# A minibinder on the helical face of an Rrf2 family regulator

The surface covered by this minibinder lies where two helical stretches of the target meet. It has an aromatic and aliphatic patch, bordered by basic side chains at one end and an aspartate at the other. The target is an Rrf2 family transcriptional regulator from Alphaproteobacteria. Every structure and effect described here is computed, and none rests on measured binding.

Target sequence: MLSQQSRYALKALIHLASRNPEKPHPTAEIASACNVPRKFLEAILLDLKVAGLVHSTRGKLGGYSLARSPQSITFGDVIRVTDGPLALLHCASKKFYRRCLDCPDEQACQLRAIMIEARDKLSAVLDNRSLADAMNGGAGGILDDQTAPLET

Starting binder sequence: PAEEYRGRELTPEEKEEILRLINKNEQARADLYIFTMNDYGEKASEFLDEVEEEEPDEPHLTDEQLKEYVETVVPEDEVDEFLVFLLDRIQ

Backbone model:
Amino acid sequence: MLSQQSRYALKALIHLASRNPEKPHPTAEIASACNVPRKFLEAILLDLKVAGLVHSTRGKLGGYSLARSPQSITFGDVIRVTDGPLALLHCASKKFYRRCLDCPDEQACQLRAIMIEARDKLSAVLDNRSLADAMNGGAGGILDDQTAPLET
Amino acid sequence: PAEEYRGRELTPEEKEEILRLINKNEQARADLYIFTMNDYGEKASEFLDEVEEEEPDEPHLTDEQLKEYVETVVPEDEVDEFLVFLLDRIQ
Repeated sequence: MLSQQSRYALKALIHLASRNPEKPHPTAEIASACNVPRKFLEAILLDLKVAGLVHSTRGKLGGYSLARSPQSITFGDVIRVTDGPLALLHCASKKFYRRCLDCPDEQACQLRAIMIEARDKLSAVLDNRSLADAMNGGAGGILDDQTAPLET
Repeated sequence: PAEEYRGRELTPEEKEEILRLINKNEQARADLYIFTMNDYGEKASEFLDEVEEEEPDEPHLTDEQLKEYVETVVPEDEVDEFLVFLLDRIQ
């Protein structure tokens, strides 16, 4: 299953993609629309900014905007930021940090390699799906494999 | 550095100082929320929803609120390692 971080990140980015993606949106607006605690969303948006998927603008009219068109940002791009190294570190830092002191390295490395392969294959599939493909507010809210680009 | 604290119990004063340093560092604060969101998301969400309901315009928890957040959300026997882990990412 996707991490909570990944799920919230995708919701936030799809929101930005659907509502004037070039204009900054305040974090409070995004959090309310996505039903995500604001502190969580701020942390997620920071990681997305560091990865170059969003820009932040300071000030009263500031907020976050997409760094690229919704058609050029794939689900794979987002998931690699949120579940790639962090998902591996999460598994390692929570259980394997203590278990590594108990030296289960050889089996943990084999299991991790298999899980990395599975994640890489899933990410490759998701690289063919953009934020534009998932946008709400298109032609009646039904999306197919060939999700229409933003039209108006 | 975080090395000074590694492998031992933190005093209450040491925990408060580490939390203050984490709360001052944008990325360390973000990492704190991400790890608690992913591992303890239900408790973490409940805490933050209550704070945001009472203080909807405040962008950040105070140092005291962050201490309460960690002590409420993270299991007591994991808190010291968690704080040292986050401190290590600052330095």

The target's Tyr8, Phe40 and Ile44 form the patch, with Gln4 and Gln5 alongside. Its Arg38 and Lys39 make the basic edge, while Ala43, Leu46 and Asp47 continue along the helix. The 91-residue binder meets them with helices 2 and 3 and the loop that follows. Replacements always refer to the binder, and each variant is compared with the working design, the best so far.

## Helix 2 across the patch

The first variant combines Q27R and M37F. In helix 2, Gln27 hydrogen-bonds to the target's Asp47, and Met37 rests against the target's Gln4, Gln5, Tyr8, Phe40 and Ile44. The pair is predicted to bind worse. No reliable pose emerges, and neither replacement can be singled out from this result.

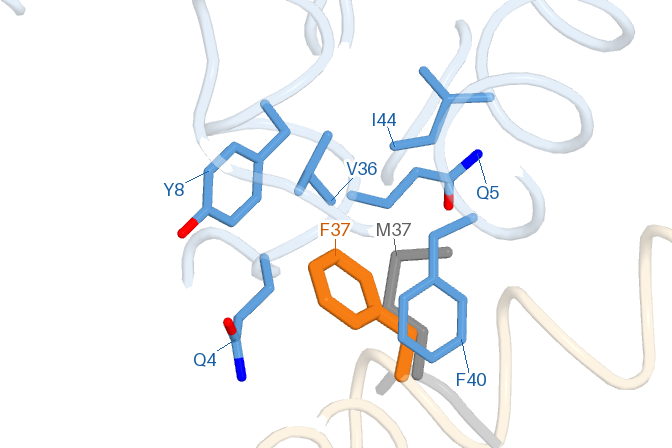
M37F beside the target's Gln4, Gln5, Tyr8, Phe40 and Ile44, with the old side chain gray, the new one orange and target residues blue. The close-ups each come from a single predicted structure, whose polar contacts are dashed; the description keeps to bonds found in a majority of the models.

I34A and S45I come next. Ile34, in helix 2, lies against the target's Gln5 and Ala43, while Ser45, in helix 3, grazes its Tyr8, Pro37 and Phe40. Predicted affinity is lower. Ala34 only brushes Gln5, and Ile45 settles against Pro37. The new packing may fail to repay what helix 2 loses.

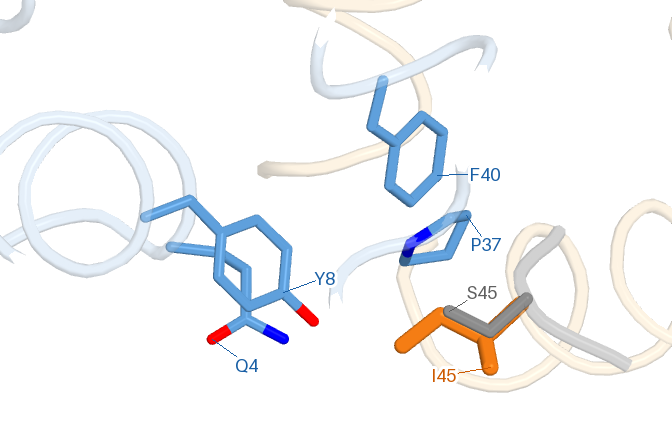
S45I with the target's Gln4, Tyr8, Pro37 and Phe40.

F35M and N38R both alter helix 2. Phe35 has no lasting target contact, whereas Asn38 hydrogen-bonds to the backbone of the target's Gln5. This variant is expected to be a much weaker binder, and its placement is uncertain. Arginine may be too long for that backbone bond, or removing the ring may disturb the binder's own packing.

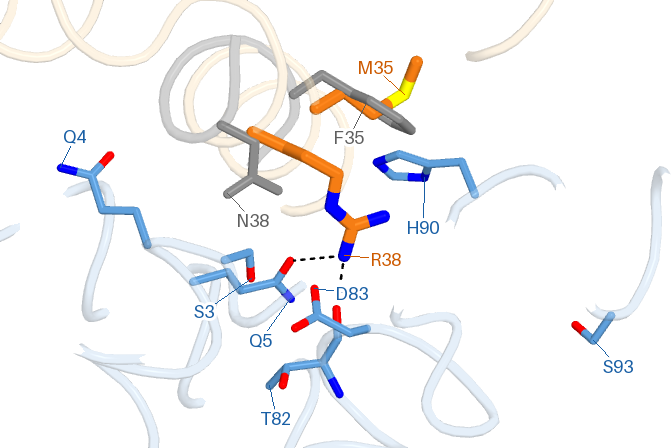
N38R and F35M with target residues including Ser3, Gln4, Gln5, Asp83 and His90.

Y33P replaces a helix 2 tyrosine that leans on the target's Lys39. It is predicted to be severely damaging, leaving no dependable pose. Proline removes the ring and lacks the amide hydrogen needed within a helix, so it probably distorts a segment that carries much of the interface.

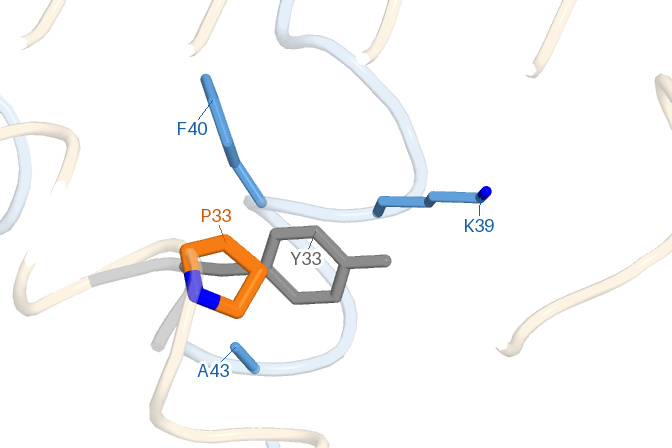
Y33P with the target's Lys39, Phe40 and Ala43.

## The basic edge and the two contact helices

E52D shortens an acidic side chain in helix 3. Glu52 touches the target's Pro37 and Arg38 and hydrogen-bonds to the Arg38 backbone. The replacement is predicted to be beneficial, and it enters the working design. Asp52 keeps both interactions with Arg38 and adds a salt bridge to the target's Lys39, suggesting that the shorter chain positions the carboxylate better. The binder's Tyr33 also gains the target's Ala43, while its Leu48 loses Pro37.

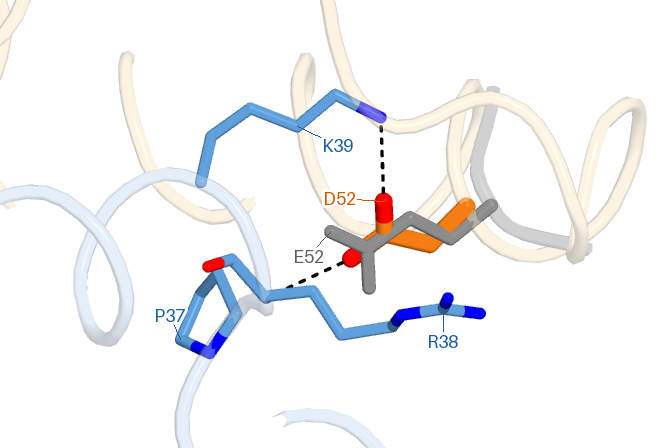
E52D with the target's Pro37, Arg38 and Lys39.

M37F is then paired with P56E. Met37 sits on the patch around the target's Phe40, and the backbone of Pro56, in the loop, hydrogen-bonds to the target's Arg38. Predicted affinity is far lower, with no trustworthy pose. The ring may crowd the patch, or the loop may slacken without proline.

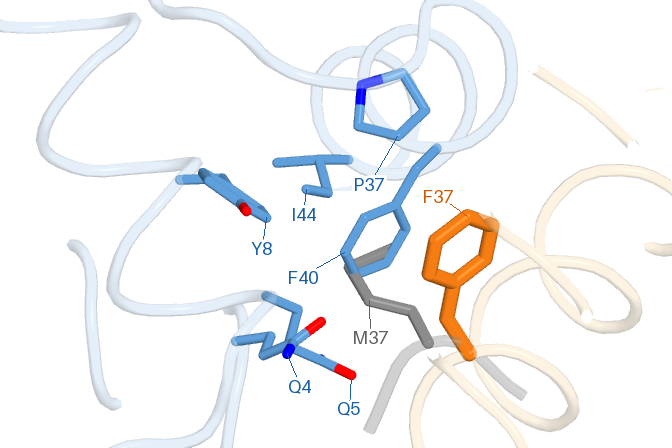
M37F with the target's Gln4, Gln5, Tyr8, Pro37, Phe40 and Ile44.

G41P changes a helix 3 glycine that makes no consistent target contact. The variant is predicted to bind worse. Pro41 just reaches the target's Gln4, and the binder's Asn38 loses a hydrogen bond that it makes to the Gln4 backbone in the working design. Whether this loss causes the decline is unclear.

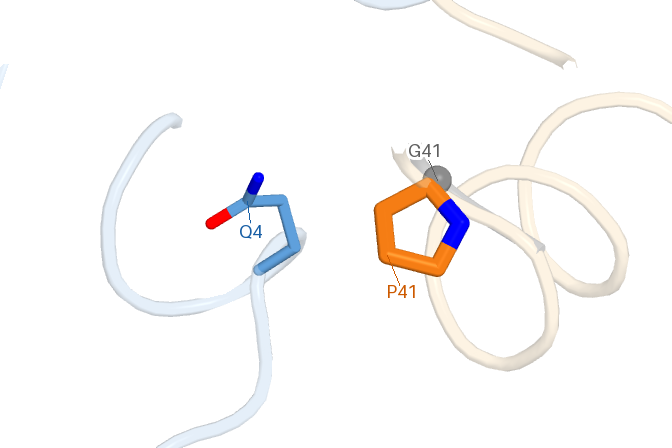
G41P near the target's Gln4, with the old binder laid onto the new pose.

A30S adds a hydroxyl where helix 2 rests on the target's Ala43. It is predicted to be deleterious. Ser30 keeps that contact and hydrogen-bonds to the Ala43 backbone, but the binder's Tyr33 no longer packs against Ala43. A helical backbone is already largely hydrogen-bonded, so the extra bond may not repay the cost of taking a hydroxyl out of water.

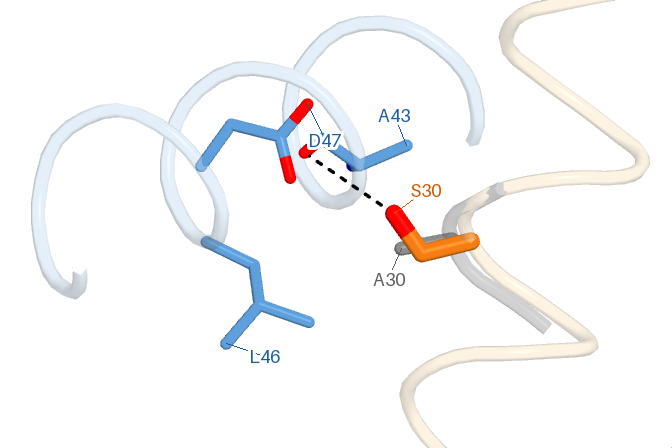
A30S with the target's Ala43, Leu46 and Asp47.

## Along the target helix from Lys39 to Asp47

Q27R is now combined with P59E. Gln27 hydrogen-bonds to the target's Asp47, and Pro59, in the loop, skims its Lys39. This variant is expected to be a stronger binder, and both replacements are carried forward. Arg27 forms a salt bridge with Asp47, while Glu59 lightly touches the target's Lys39 and Glu42. The binder's Leu48 regains Pro37, and its Tyr33 loses Ala43. The charge pair is a plausible source of the gain, though neither replacement is tested alone.

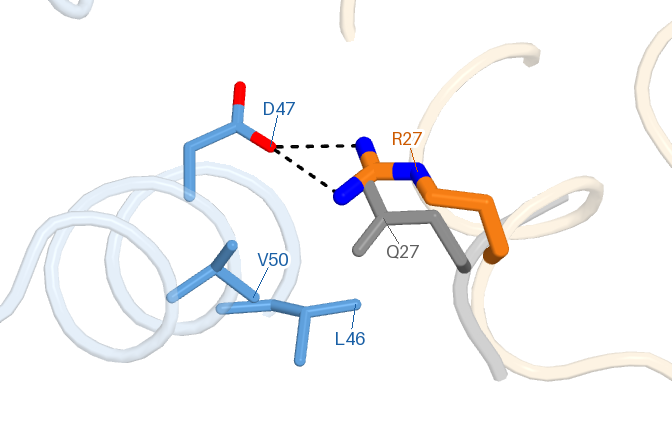
Q27R with the target's Leu46, Asp47 and Val50.

M37F by itself exchanges the methionine that spans the target's Gln4, Gln5, Tyr8, Phe40 and Ile44. Predicted affinity is much lower, and the binder cannot be placed with confidence. A flexible methionine can probably follow this uneven surface where a rigid ring cannot. The same replacement may account for both earlier losses that include it.

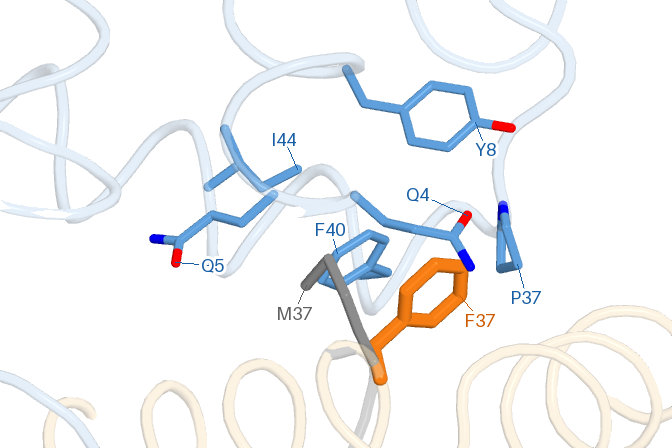
M37F among the target's Gln4, Gln5, Tyr8, Pro37, Phe40 and Ile44.

D52E restores glutamate, together with Y69W in helix 4. Asp52 engages the target's Arg38 and Lys39, and Tyr69 is in marginal contact with its Phe40. The combination is predicted to be strongly deleterious. Glu52 retains only the bond to the Arg38 backbone. Trp69 packs against Phe40, and the binder's Tyr33 and Phe35 pick up the target's Ala43 and Lys95, respectively. Losing the salt bridge fits the earlier preference for aspartate, but the tryptophan may contribute too.

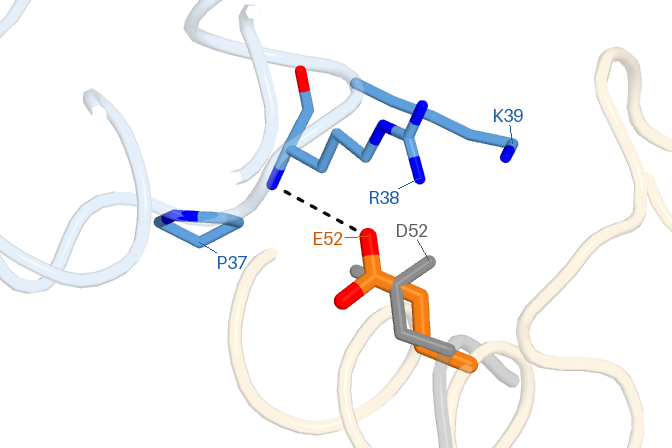
D52E with the target's Pro37, Arg38 and Lys39, the old binder laid onto the new pose.

E26I replaces a helix 2 glutamate that lies against the target's Leu46. The result is expected to be a weaker binder. Ile26 scarcely reaches Leu46, and the binder's Asp52 stops packing against the target's Arg38. Reach may matter more than hydrophobicity here, since isoleucine is shorter and branches close to the backbone.

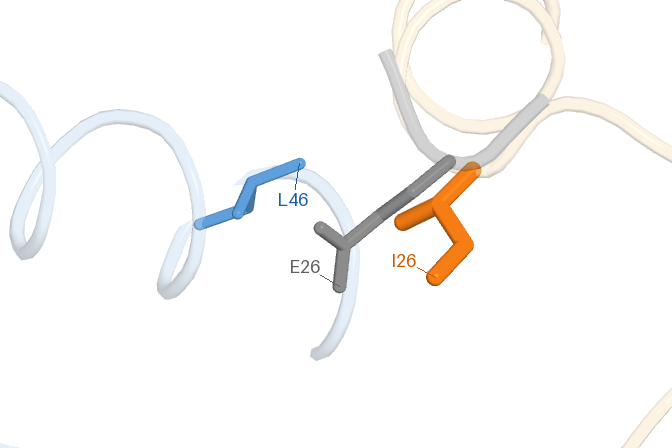
E26I beside the target's Leu46.

## The rim and the charged ends

G41P is next joined by H60I. Gly41 has no regular partner on the target, and His60, in the loop, brushes its Lys39. The pair is predicted to be advantageous and becomes part of the working design. Pro41 again grazes the target's Gln4, the binder's Asn38 again loses its bond to that backbone, and Ile60 touches Lys39 only faintly. These contacts do not explain the gain. G41P alone lowers predicted affinity in an earlier design, so Ile60 or the changed background may make the difference.

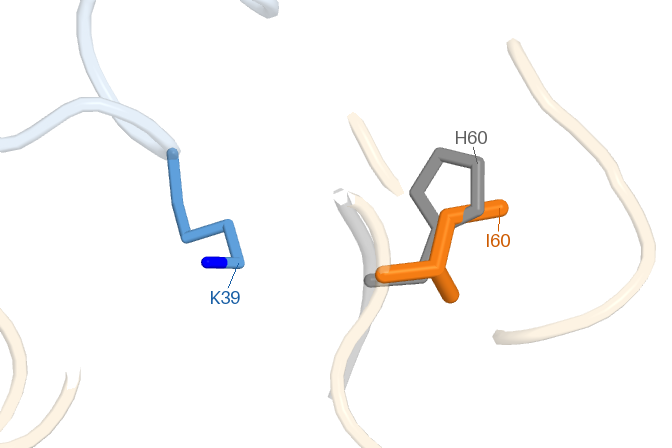
H60I beside the target's Lys39.

F85Y adds a hydroxyl to a helix 5 residue with no persistent target contact. It is predicted to be neutral and is not kept. Tyr85 also stays off the interface, which probably explains the indifference, although the binder's Asn38 recovers its bond to the backbone of the target's Gln4.

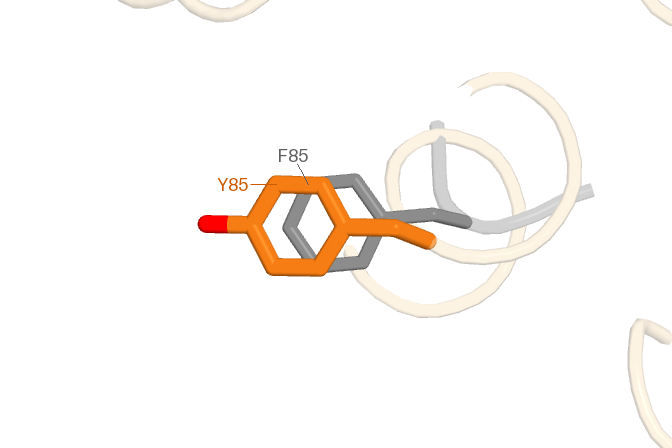
F85Y, with no target residue close enough to be drawn.

S45G removes a helix 3 side chain that skims the target's Tyr8, Pro37 and Phe40. Predicted affinity is about the same, and the working design keeps serine. Gly45 remains in light contact with Pro37 and Phe40, suggesting that the serine side chain contributes little.

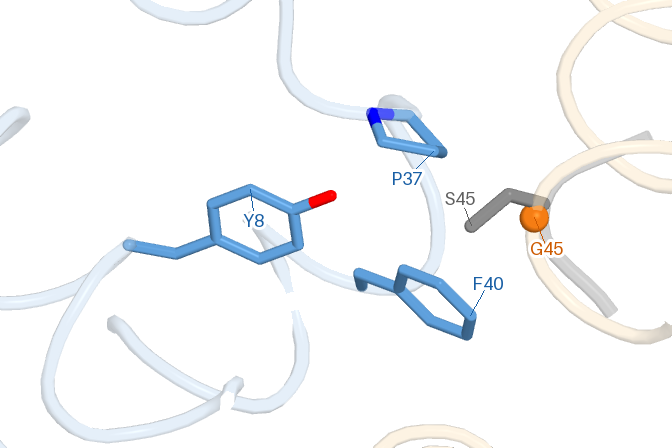
S45G with the target's Tyr8, Pro37 and Phe40.

R27K and D52I alter both ends of the interface. Arg27 pairs with the target's Asp47, while Asp52 contacts its Arg38 and pairs with its Lys39. The variant is predicted to bind far worse and yields no credible pose. Isoleucine can form neither a salt bridge nor a side-chain hydrogen bond, making it the likelier cause, but lysine's share is unresolved.

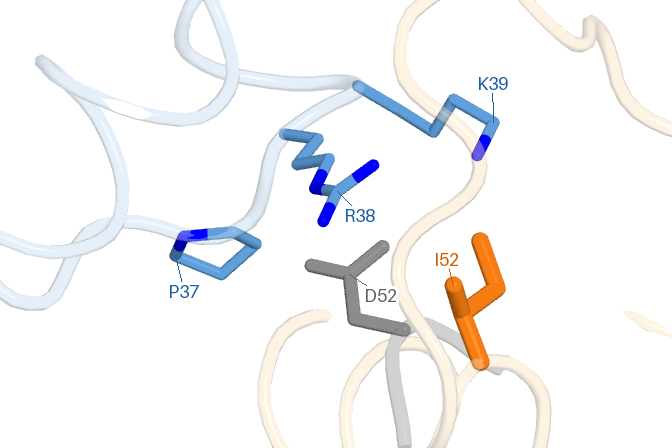
D52I with the target's Pro37, Arg38 and Lys39, the variant laid onto the earlier design's pose.

## What this surface asks of a binder

The best design carries Q27R, G41P, E52D, P59E and H60I. It is predicted to bind far better than the starting design, and its interface is modelled with confidence.

Final binder sequence: PAEEYRGRELTPEEKEEILRLINKNERARADLYIFTMNDYPEKASEFLDEVDEEEPDEEILTDEQLKEYVETVVPEDEVDEFLVFLLDRIQ

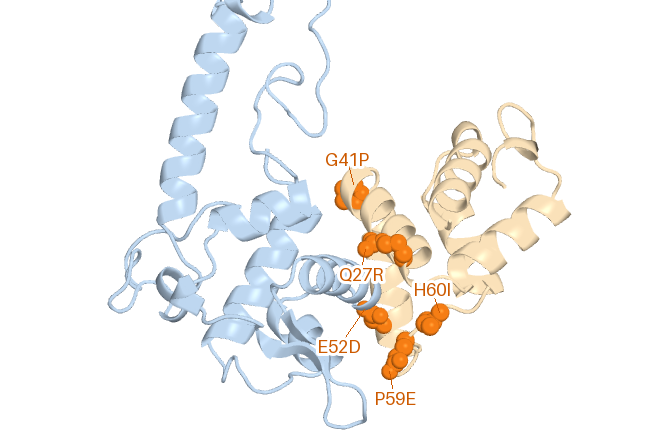
The final complex, with the target pale blue, the binder pale orange and side chains that differ from the start as orange spheres.

The predictions favor a nonpolar center between complementary charges. On the binder, the center consists of flexible Met37 on the patch, Ile34 and small Ala30 against the target's Ala43, and Ala44 and Leu48 against its Phe40. At the ends, the favored designs set Arg27 opposite the target's Asp47 and short, acidic Asp52 beside its Arg38 and Lys39.

Around these, the binder's Glu26 reaches the target's Leu46, Asn38 bonds to the Gln5 backbone, and Tyr33 and Leu61 flank Lys39. The loop backbone at Pro56 and Glu58 adds hydrogen bonds to the basic edge. Binder positions 45 and 85 accept the modest changes tried, while proline at 41 appears to depend on context.

The predictions argue against phenylalanine at binder position 37, proline at 33, serine at 30 and isoleucine at 26. Less certainly, because the evidence comes from paired replacements, they also discourage shrinking Ile34, enlarging Asn38 or removing the charge at 52.